Designing a minibinder for the IFT81 calponin homology domain

How do you grip a surface where positive charges sit right beside oily side chains, on a helix that runs out into a loop? Nonpolar groups favor burial, while charges and exposed backbone need water or a polar partner. That was the problem at this site on an IFT81 calponin homology domain-containing protein from ants (Formicidae).

The target sequence was: MSENVKFIVTEINKLLGRNYNLIGFNALSPEDLLQILCNVLMKIQQQDDANARLDSPEEISIYILTTLRILNYQPDVDPITFRQGLVRGEIEIIHPILTWLLTHIDVVRKRAYLSRFLVKVTFRI

The starting binder, a helical protein of 87 residues, was: SDEEYAEEIKKLEKAQLEIAKEVKDDPEYGVTEEEYEKLVEIAKLNMEAPKDPEAAKRLEELADSIPPRIMKKVPEKQQEALDKILQ

Backbone model:
Amino acid sequence: MSENVKFIVTEINKLLGRNYNLIGFNALSPEDLLQILCNVLMKIQQQDDANARLDSPEEISIYILTTLRILNYQPDVDPITFRQGLVRGEIEIIHPILTWLLTHIDVVRKRAYLSRFLVKVTFRI
Amino acid sequence: SDEEYAEEIKKLEKAQLEIAKEVKDDPEYGVTEEEYEKLVEIAKLNMEAPKDPEAAKRLEELADSIPPRIMKKVPEKQQEALDKILQ
């Protein structure tokens, strides 16, 4: 477990230009952790301001769910548990997402780029 | 970049044209010739839309004019095609 958190911290610091250590990262509030995930996804999609903070937890959660659907992330829990845990900023939901994204970062970036050339239909959350 | 992924982008256009034909040929969807022509135009516009706002606007108008019974399956088929390209 600590090795997985070390991996997440190392890769987040590289990707977002942050200086977290393990103590600081483990002390993040559920809201801060959710915002970090949002910023990681913004960076993967190469948005102009990938460090922007979104205004509300609802807006953040909708963005994350929509983007993870595009990236074809497959949760290992039921959809209701996943959505509730995401909105609440639960470690058990967010850390596996971060691990998956950061482990497969090159393929995930490629998928994000290529998805720009597909029909954009409304995804239902 | 477009240059870096040129082959994959070309494969995506071809896959979208194949999806349009697959949906047209499936009696379950009841696709008219006019609806098929729209799907073909959508496939071509998808290649322009990331860099051309007018193409993106035309694409949205075309997609909105196609019944949900047809458009409901297109994203799923597109994701399957993207999975194959990324292997």
């Amino acid at each position: 477990m600590s090795e997985n958190v070390k991996f997440i911290v190392t890769e987040i610091n590289k990707l977002l230009g942050r200086n977290y250590n393990l103590i600081g990262f483990n002390a993040l509030s559920p809201e801060d952790l959710l915002q970090i995930l949002c910023n990681v996804l913004m960076k993967i999609q190469q948005q102009d301001d990938a460090n922007a903070r979104l205004d509300s937890p609802e807006e953040i959660s909708i963005y994350i769910l929509t983007t993870l659907r595009i990236l074809n992330y497959q949760p290992d829990v039921d959809p209701i548990t996943f959505r509730q845990g995401l909105v609440r900023g639960e470690i058990e939901i967010i850390h596996p997402i971060l691990t998956w994204l950061l482990t497969h970062i090159d393929v995930v970036r490629k998928r994000a780029y290529l998805s720009r050339f597909l029909v954009k239909v409304t995804f239902r959350i | 970049s477009d240059e870096e992924y040129a082959e994959e982008i070309k494969k995506l256009e071809k896959a979208q044209l194949e999806i349009a034909k697959e949906v047209k040929d499936d009696p379950e969807y009841g696709v008219t010739e006019e609806e098929y022509e729209k799907l073909v135009e959508i496939a071509k516009l998808n290649m322009e839309a990331p860099k051309d706002p007018e193409a993106a606007k035309r694409l949205e108008e075309l997609a909105d004019s196609i019944p949900p019974r047809i458009m409901k399956k297109v994203p799923e088929k597109q994701q399957e095609a993207l999975d194959k390209i990324l292997q």

Each step made substitutions in the best design so far, called the reference, and was compared with it. All structures and binding effects here were calculated, and only experiments could confirm them.

The first step was Q79W+D83H, in binder helix 4. Both original residues engaged target R111, Q79 through a hydrogen bond and D83 through a salt bridge. Computed binding stayed about the same, so the reference stood. W79 lay against target I70, S115, L118 and F123, while H83 only grazed target N72 and R111. The added packing may have offset the lost polar bonds.

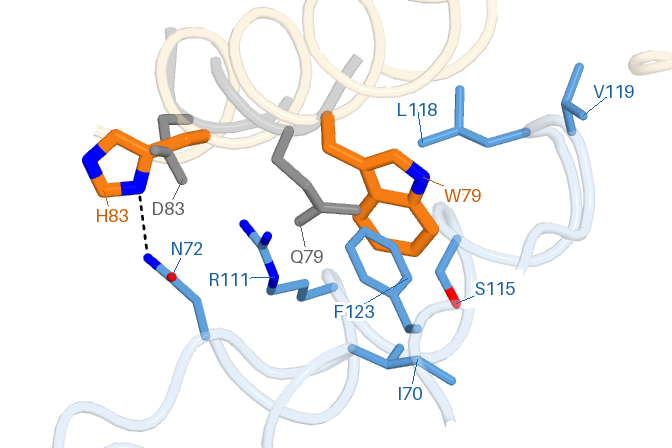
Q79W+D83H near target R111, S115, L118 and F123, with old side chains gray, new ones orange and target residues blue. Dashes in these pictures mark polar contacts in a single prediction; the text counts only contacts that most of the models share.

Next came Y5Q+D83Y. In helix 1, Y5 had rested on target K110, Y113 and L114, while D83 paired with target R111. The substitutions were predicted to weaken binding and were dropped. Q5 reached only Y113, and Y83 leaned on target N72 and R111. Since the salt bridge had already been lost once without net cost, the missing ring at position 5 seemed the likelier cause.

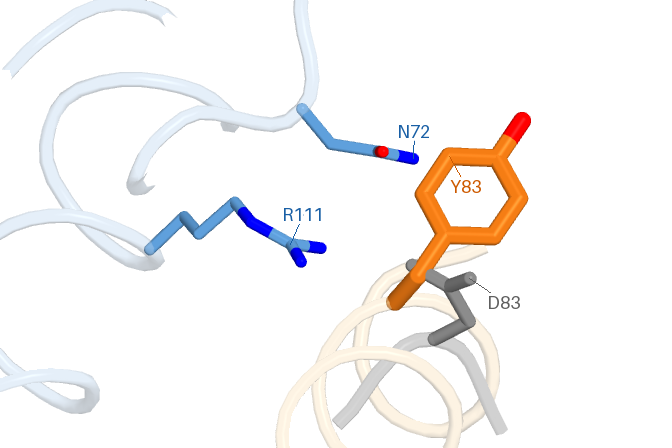
D83Y beside target N72 and R111.

In I9E+M71I, the helix 1 isoleucine had touched target F117, and the helix 4 methionine had just brushed target V119 and V121. Predicted binding hardly moved, and neither substitution was kept. E9 stayed against F117 and hydrogen-bonded to target Y113, while I71 met V121. Glutamate's carbon stem apparently could do some of isoleucine's work.

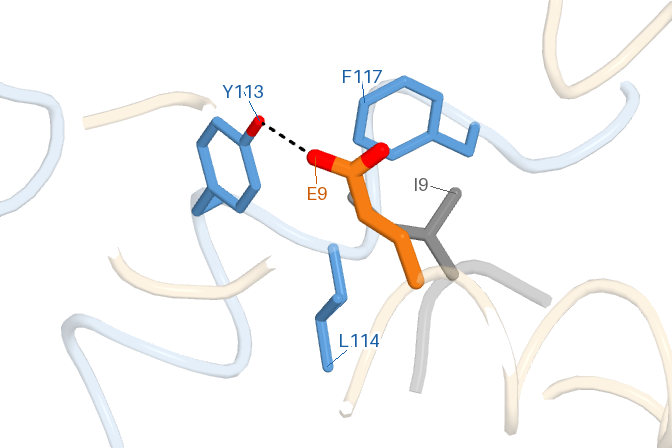
I9E with target Y113, L114 and F117.

Step four, L12F+L86N, replaced a helix 1 leucine lying on target L114 and a helix 4 leucine lying on target K110 and R111. Computed binding went down sharply, and the pair was discarded. The binder could not be placed reliably, leaving no new contacts to interpret. Crowding at position 12 or lost nonpolar cover at 86 were both plausible.

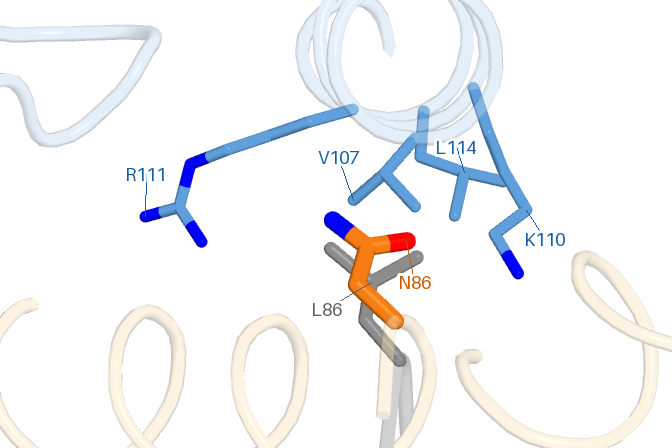
The site of L86N, with target V107, K110, R111 and L114.

E8T+Q79R changed two partners of the target's basic residues. E8, in helix 1, had formed a salt bridge with target K110 and touched L114, while Q79 bonded to target R111. The variant was predicted to bind about as tightly as the reference, which remained. T8 kept only the L114 contact, and R79 reached target L118 and hydrogen-bonded to the V119 backbone, perhaps compensating.

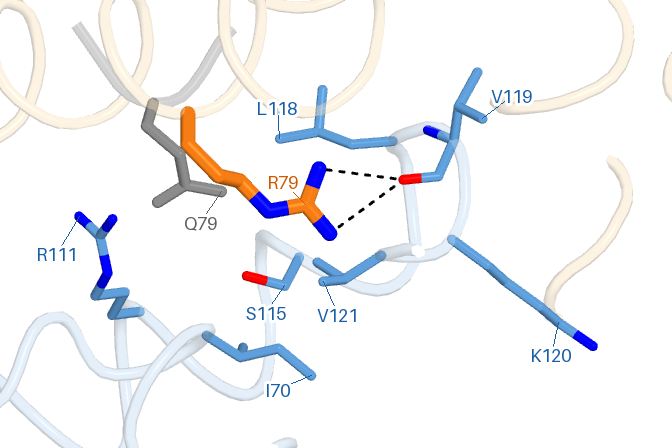
Q79R among target R111, L118 and V119.

Then came S1M+N46Y. The binder's first residue had skimmed target Y113, and N46, in helix 2, had sat against target F117, L118 and V119. This design was predicted to bind more weakly and was set aside. M1 settled on Y113, and Y46 on target L118 and V121, while binder Q16 lost its hydrogen bond to the F117 backbone. The larger ring may have disturbed the fit there.

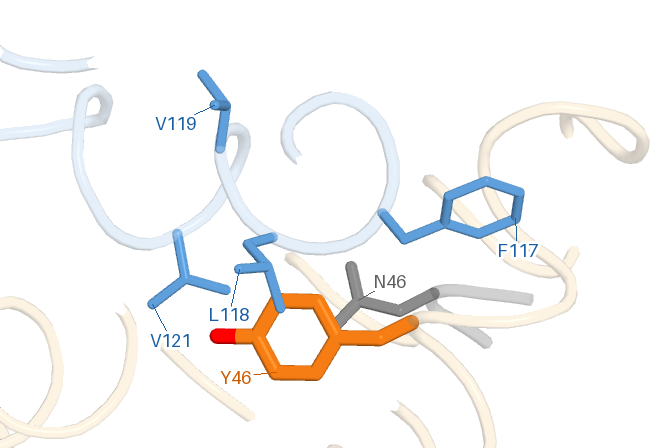
N46Y with target F117, L118, V119 and V121.

Step seven was Q16N+D64M. Q16, in helix 1, had made that bond to target F117 and touched L118, whereas D64, in helix 3, had no lasting target contact. Computed binding went up, and this design became the reference. The shorter N16 preserved the hydrogen bond, M64 met target F123, and binder M71 and P75 gained contacts with target V119 and R124, respectively. Better nonpolar cover of the loop was a likely reason, though neither substitution was tested alone.

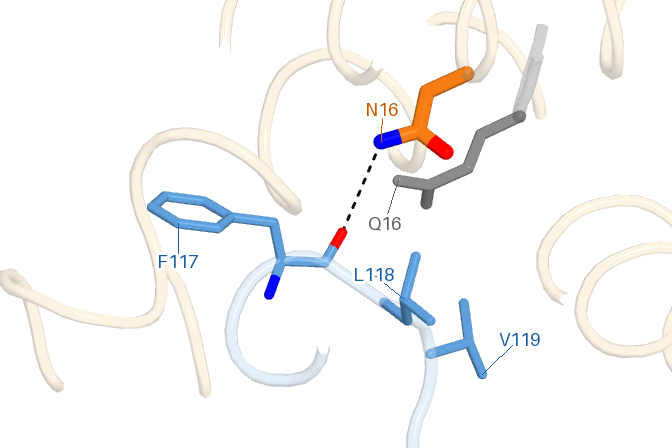
Q16N beside target F117, L118 and V119.

On that background, E35Q+I66L altered a helix 2 residue and a loop residue, neither in regular contact with the target. The pair left predicted binding essentially unchanged and was not retained. Neither new residue engaged the target either. Elsewhere, binder P50 gained a backbone hydrogen bond to target R116 while helix 3 lost packing against target F123, possibly an even trade.

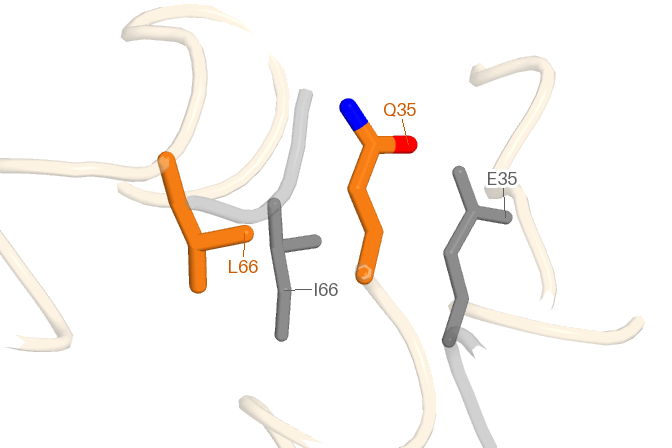
E35Q+I66L, with no target residue near enough to be shown.

P50E+Q78W followed. P50, in helix 2, had nestled against target R116 and F117. Q78, in helix 4, had touched target L118 and V119 and hydrogen-bonded to the latter's backbone. The pair was predicted to weaken binding greatly and was rejected. No trustworthy arrangement of the complex emerged. One guess was that tryptophan could not fit where a slim amide had met the backbone.

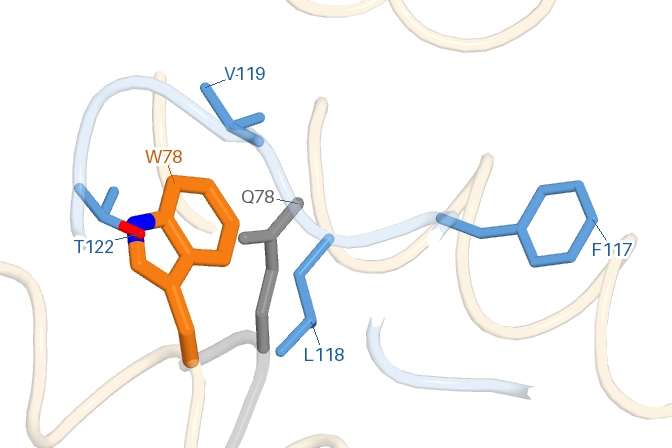
The site of Q78W, with target F117, L118, V119 and T122.

Step ten, E8D+P50F, shortened the acid facing target K110 and L114 and put an aromatic ring in place of the proline on target R116 and F117. Computed binding held level, and the reference stayed. Both new residues kept those partners, salt bridge included, suggesting that neither the acid's exact length nor proline itself was required.

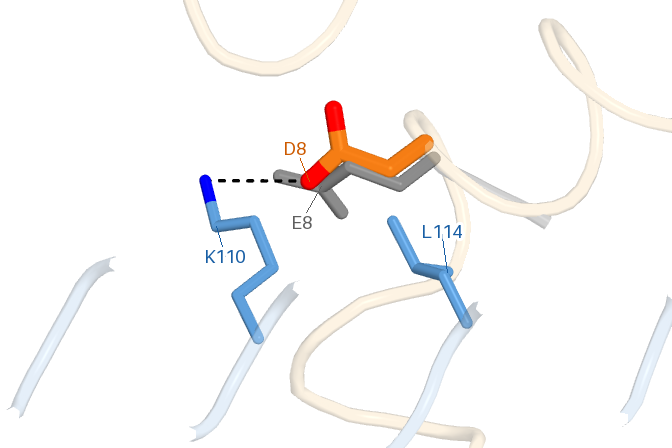
E8D next to target K110 and L114.

In D2I+L82I, the aspartate near the binder's N terminus had hydrogen-bonded to target Y113, and the helix 4 leucine had pressed against target R111 and L114. Weaker binding was predicted, so neither was adopted. I2 kept only a backbone bond to Y113. I82 retained its partners and added target L118, but binder N16 lost its bond to target F117. Isoleucine branches closer to the backbone than leucine, which may have shifted how the helices sat.

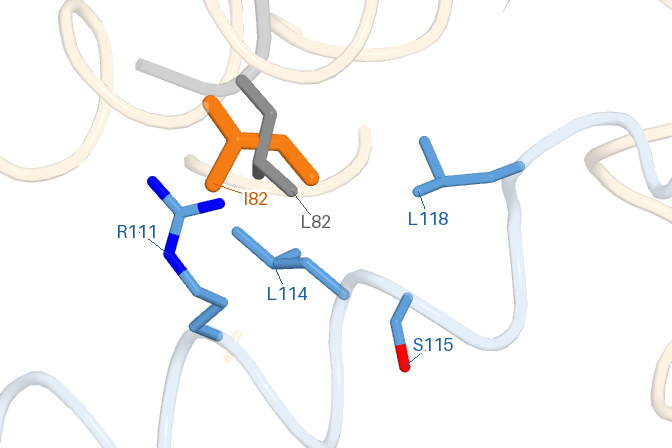
L82I among target R111, L114, S115 and L118.

The next pair was Y5P+K72R. In this reference, Y5 lay on target K110 and Y113, and K72, in helix 4, scarcely reached target F123 and R124. Computed binding went down, and the reference was kept. P5 touched target Y113 and L114, R72 found no stable partner, and binder D2 lost its bonds to Y113. As with Y5Q, removing the ring may have loosened this end, and proline also tends to disturb helices.

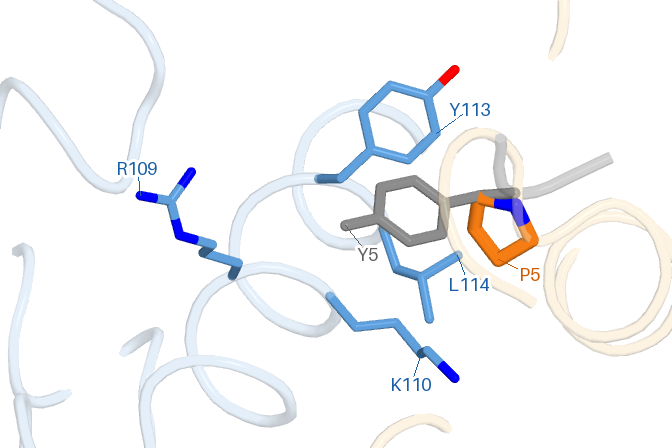
Y5P with target R109, K110, Y113 and L114.

E8Q+L82I removed the charge paired with target K110 and again replaced the leucine on target R111 and L114. The design was predicted to bind far more weakly and went no further. Q8 merely brushed L114, I82 again added target L118, and binder D2 let go of target Y113. Because E8T had also removed the charge without net cost, suspicion fell on L82I, though the contacts did not explain the size of the drop.

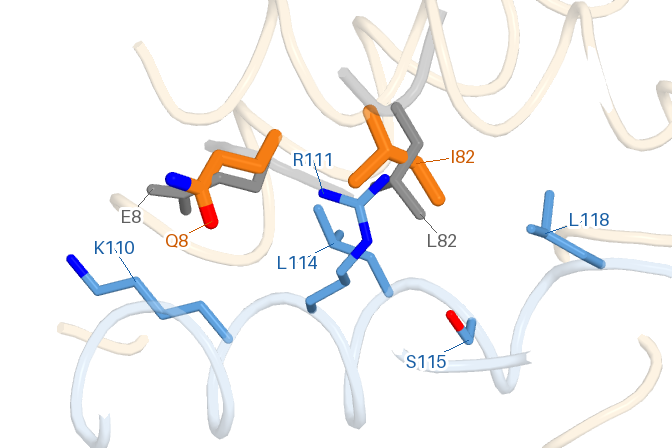
E8Q+L82I with target K110, R111, L114 and L118.

Step fourteen made two helix 4 substitutions, M71N+Q79D. M71 had rested on target V119, and Q79 had bonded to target R111. They were predicted to weaken binding and were left behind. D79 did form a salt bridge with R111, and N71 touched target V121, but the binder lost helix 3 packing on target F123 and the N16 bond to target F117. The new charge pair apparently could not repay those losses.

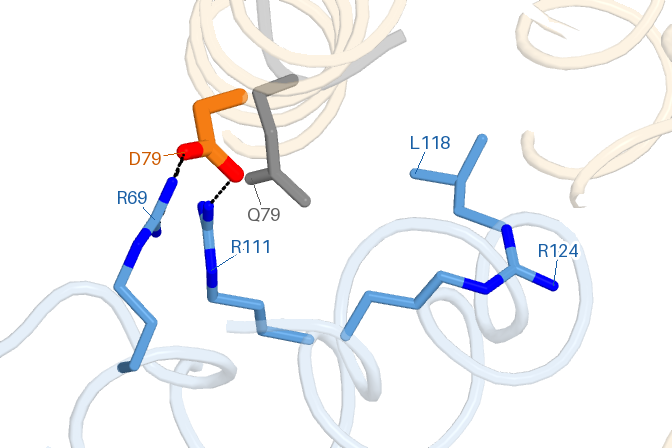
Q79D near target R69, R111, L118 and R124.

I66L+P75I combined the loop position, still without a consistent target contact, with a helix 4 proline that touched target R124. The variant was predicted to bind more tightly and became the reference. I75 fitted against target V119, V121 and F123, L66 made a backbone hydrogen bond to R124, and binder M71 reached F123. I66L had brought no gain alongside E35Q, which pointed toward isoleucine suiting this nonpolar patch, although the two substitutions may have cooperated.

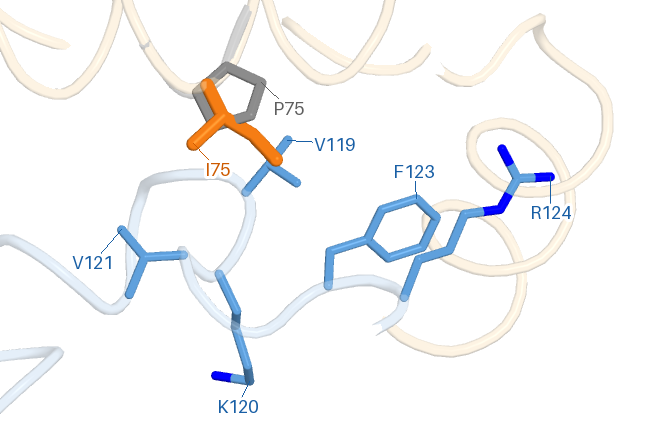
P75I with target V119, V121, F123 and R124.

From there, A63M+L86Y enlarged a helix 3 alanine on target F123 and the leucine on target K110 and R111. Computed binding went down steeply, and both were discarded. Yet M63 added target V119, and Y86 added target V107 and a hydrogen bond to the R111 backbone. These contacts did not account for the result.

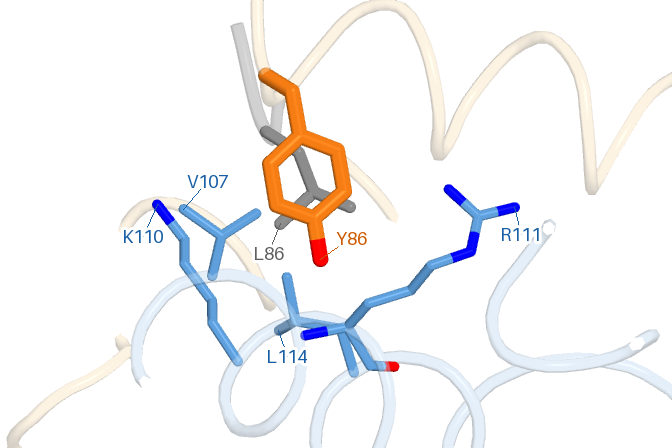
L86Y beside target V107, K110, R111 and L114.

In E8M+P68V, the glutamate had again been paired with target K110 and touching L114, while the helix 4 proline lay against target R124. No appreciable change in binding was predicted, so the reference remained. M8 covered K110 and L114, and V68 stayed on R124. Binder E4 took over the salt bridge, which may have cushioned the loss of charge.

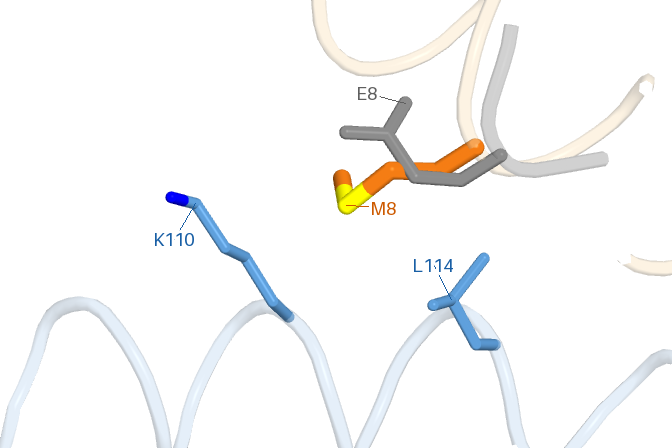
E8M alongside target K110 and L114.

N46E+E60D changed the asparagine resting on target F117 and L118 and a helix 3 glutamate at the fringe of target F123. Computed binding was much as before, and the pair was not carried forward. D60 remained peripheral. E46 kept its packing and hydrogen-bonded to the target V119 backbone, but binder Q78 lost its packing on V119, perhaps cancelling the benefit.

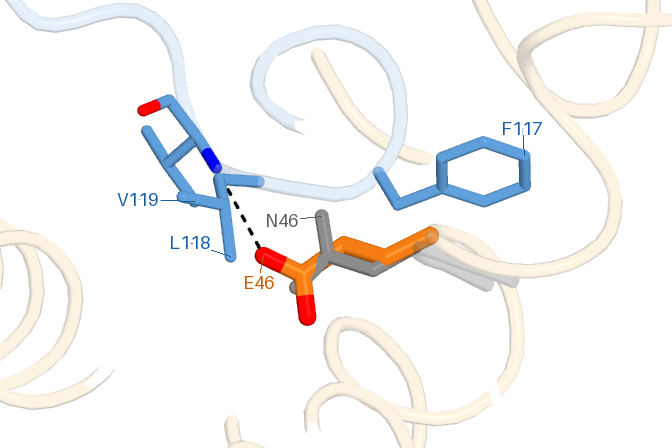
N46E near target F117, L118 and V119.

The best design overall therefore carried Q16N+D64M+I66L+P75I. It was predicted to bind far more tightly than the starting binder, through a confidently modelled interface.

Its sequence was: SDEEYAEEIKKLEKANLEIAKEVKDDPEYGVTEEEYEKLVEIAKLNMEAPKDPEAAKRLEELAMSLPPRIMKKVIEKQQEALDKILQ

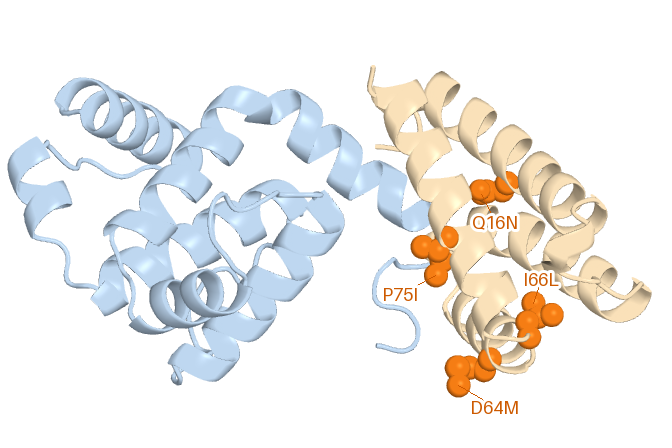
The final complex, with the target pale blue, the binder pale orange and the side chains that differ from the start as orange spheres.

So what did this target want from a binder? On the target loop, the predictions favored nonpolar cover of V119, V121 and F123, supplied by binder A63, M64, M71 and I75, and both gains extended that cover. They also favored polar partners for the target backbone, with the amides of binder N16 and Q78 reaching target F117 and V119, along with backbone bonds from binder M64 and L66 to target R124.

Along the target helix, the predictions favored keeping the binder's tyrosine at 5 and leucines at 12, 82 and 86, with binder I9, N46, M47 and P50 surrounding target F117. Charge pairing was more negotiable, since binder E8 and D83 could each give up a salt bridge without net computed cost when other contacts formed.

The changes to avoid, with the caution that all were tested in pairs, were removing the ring at binder position 5, putting isoleucine at 82, replacing the leucine at 86 with asparagine or tyrosine, and, more tentatively, making 71 polar or adding bulk at 12, 46, 63 or 78. The predictions favored medium-sized nonpolar side chains against the target loop, with the neighboring backbone hydrogen bonds left intact.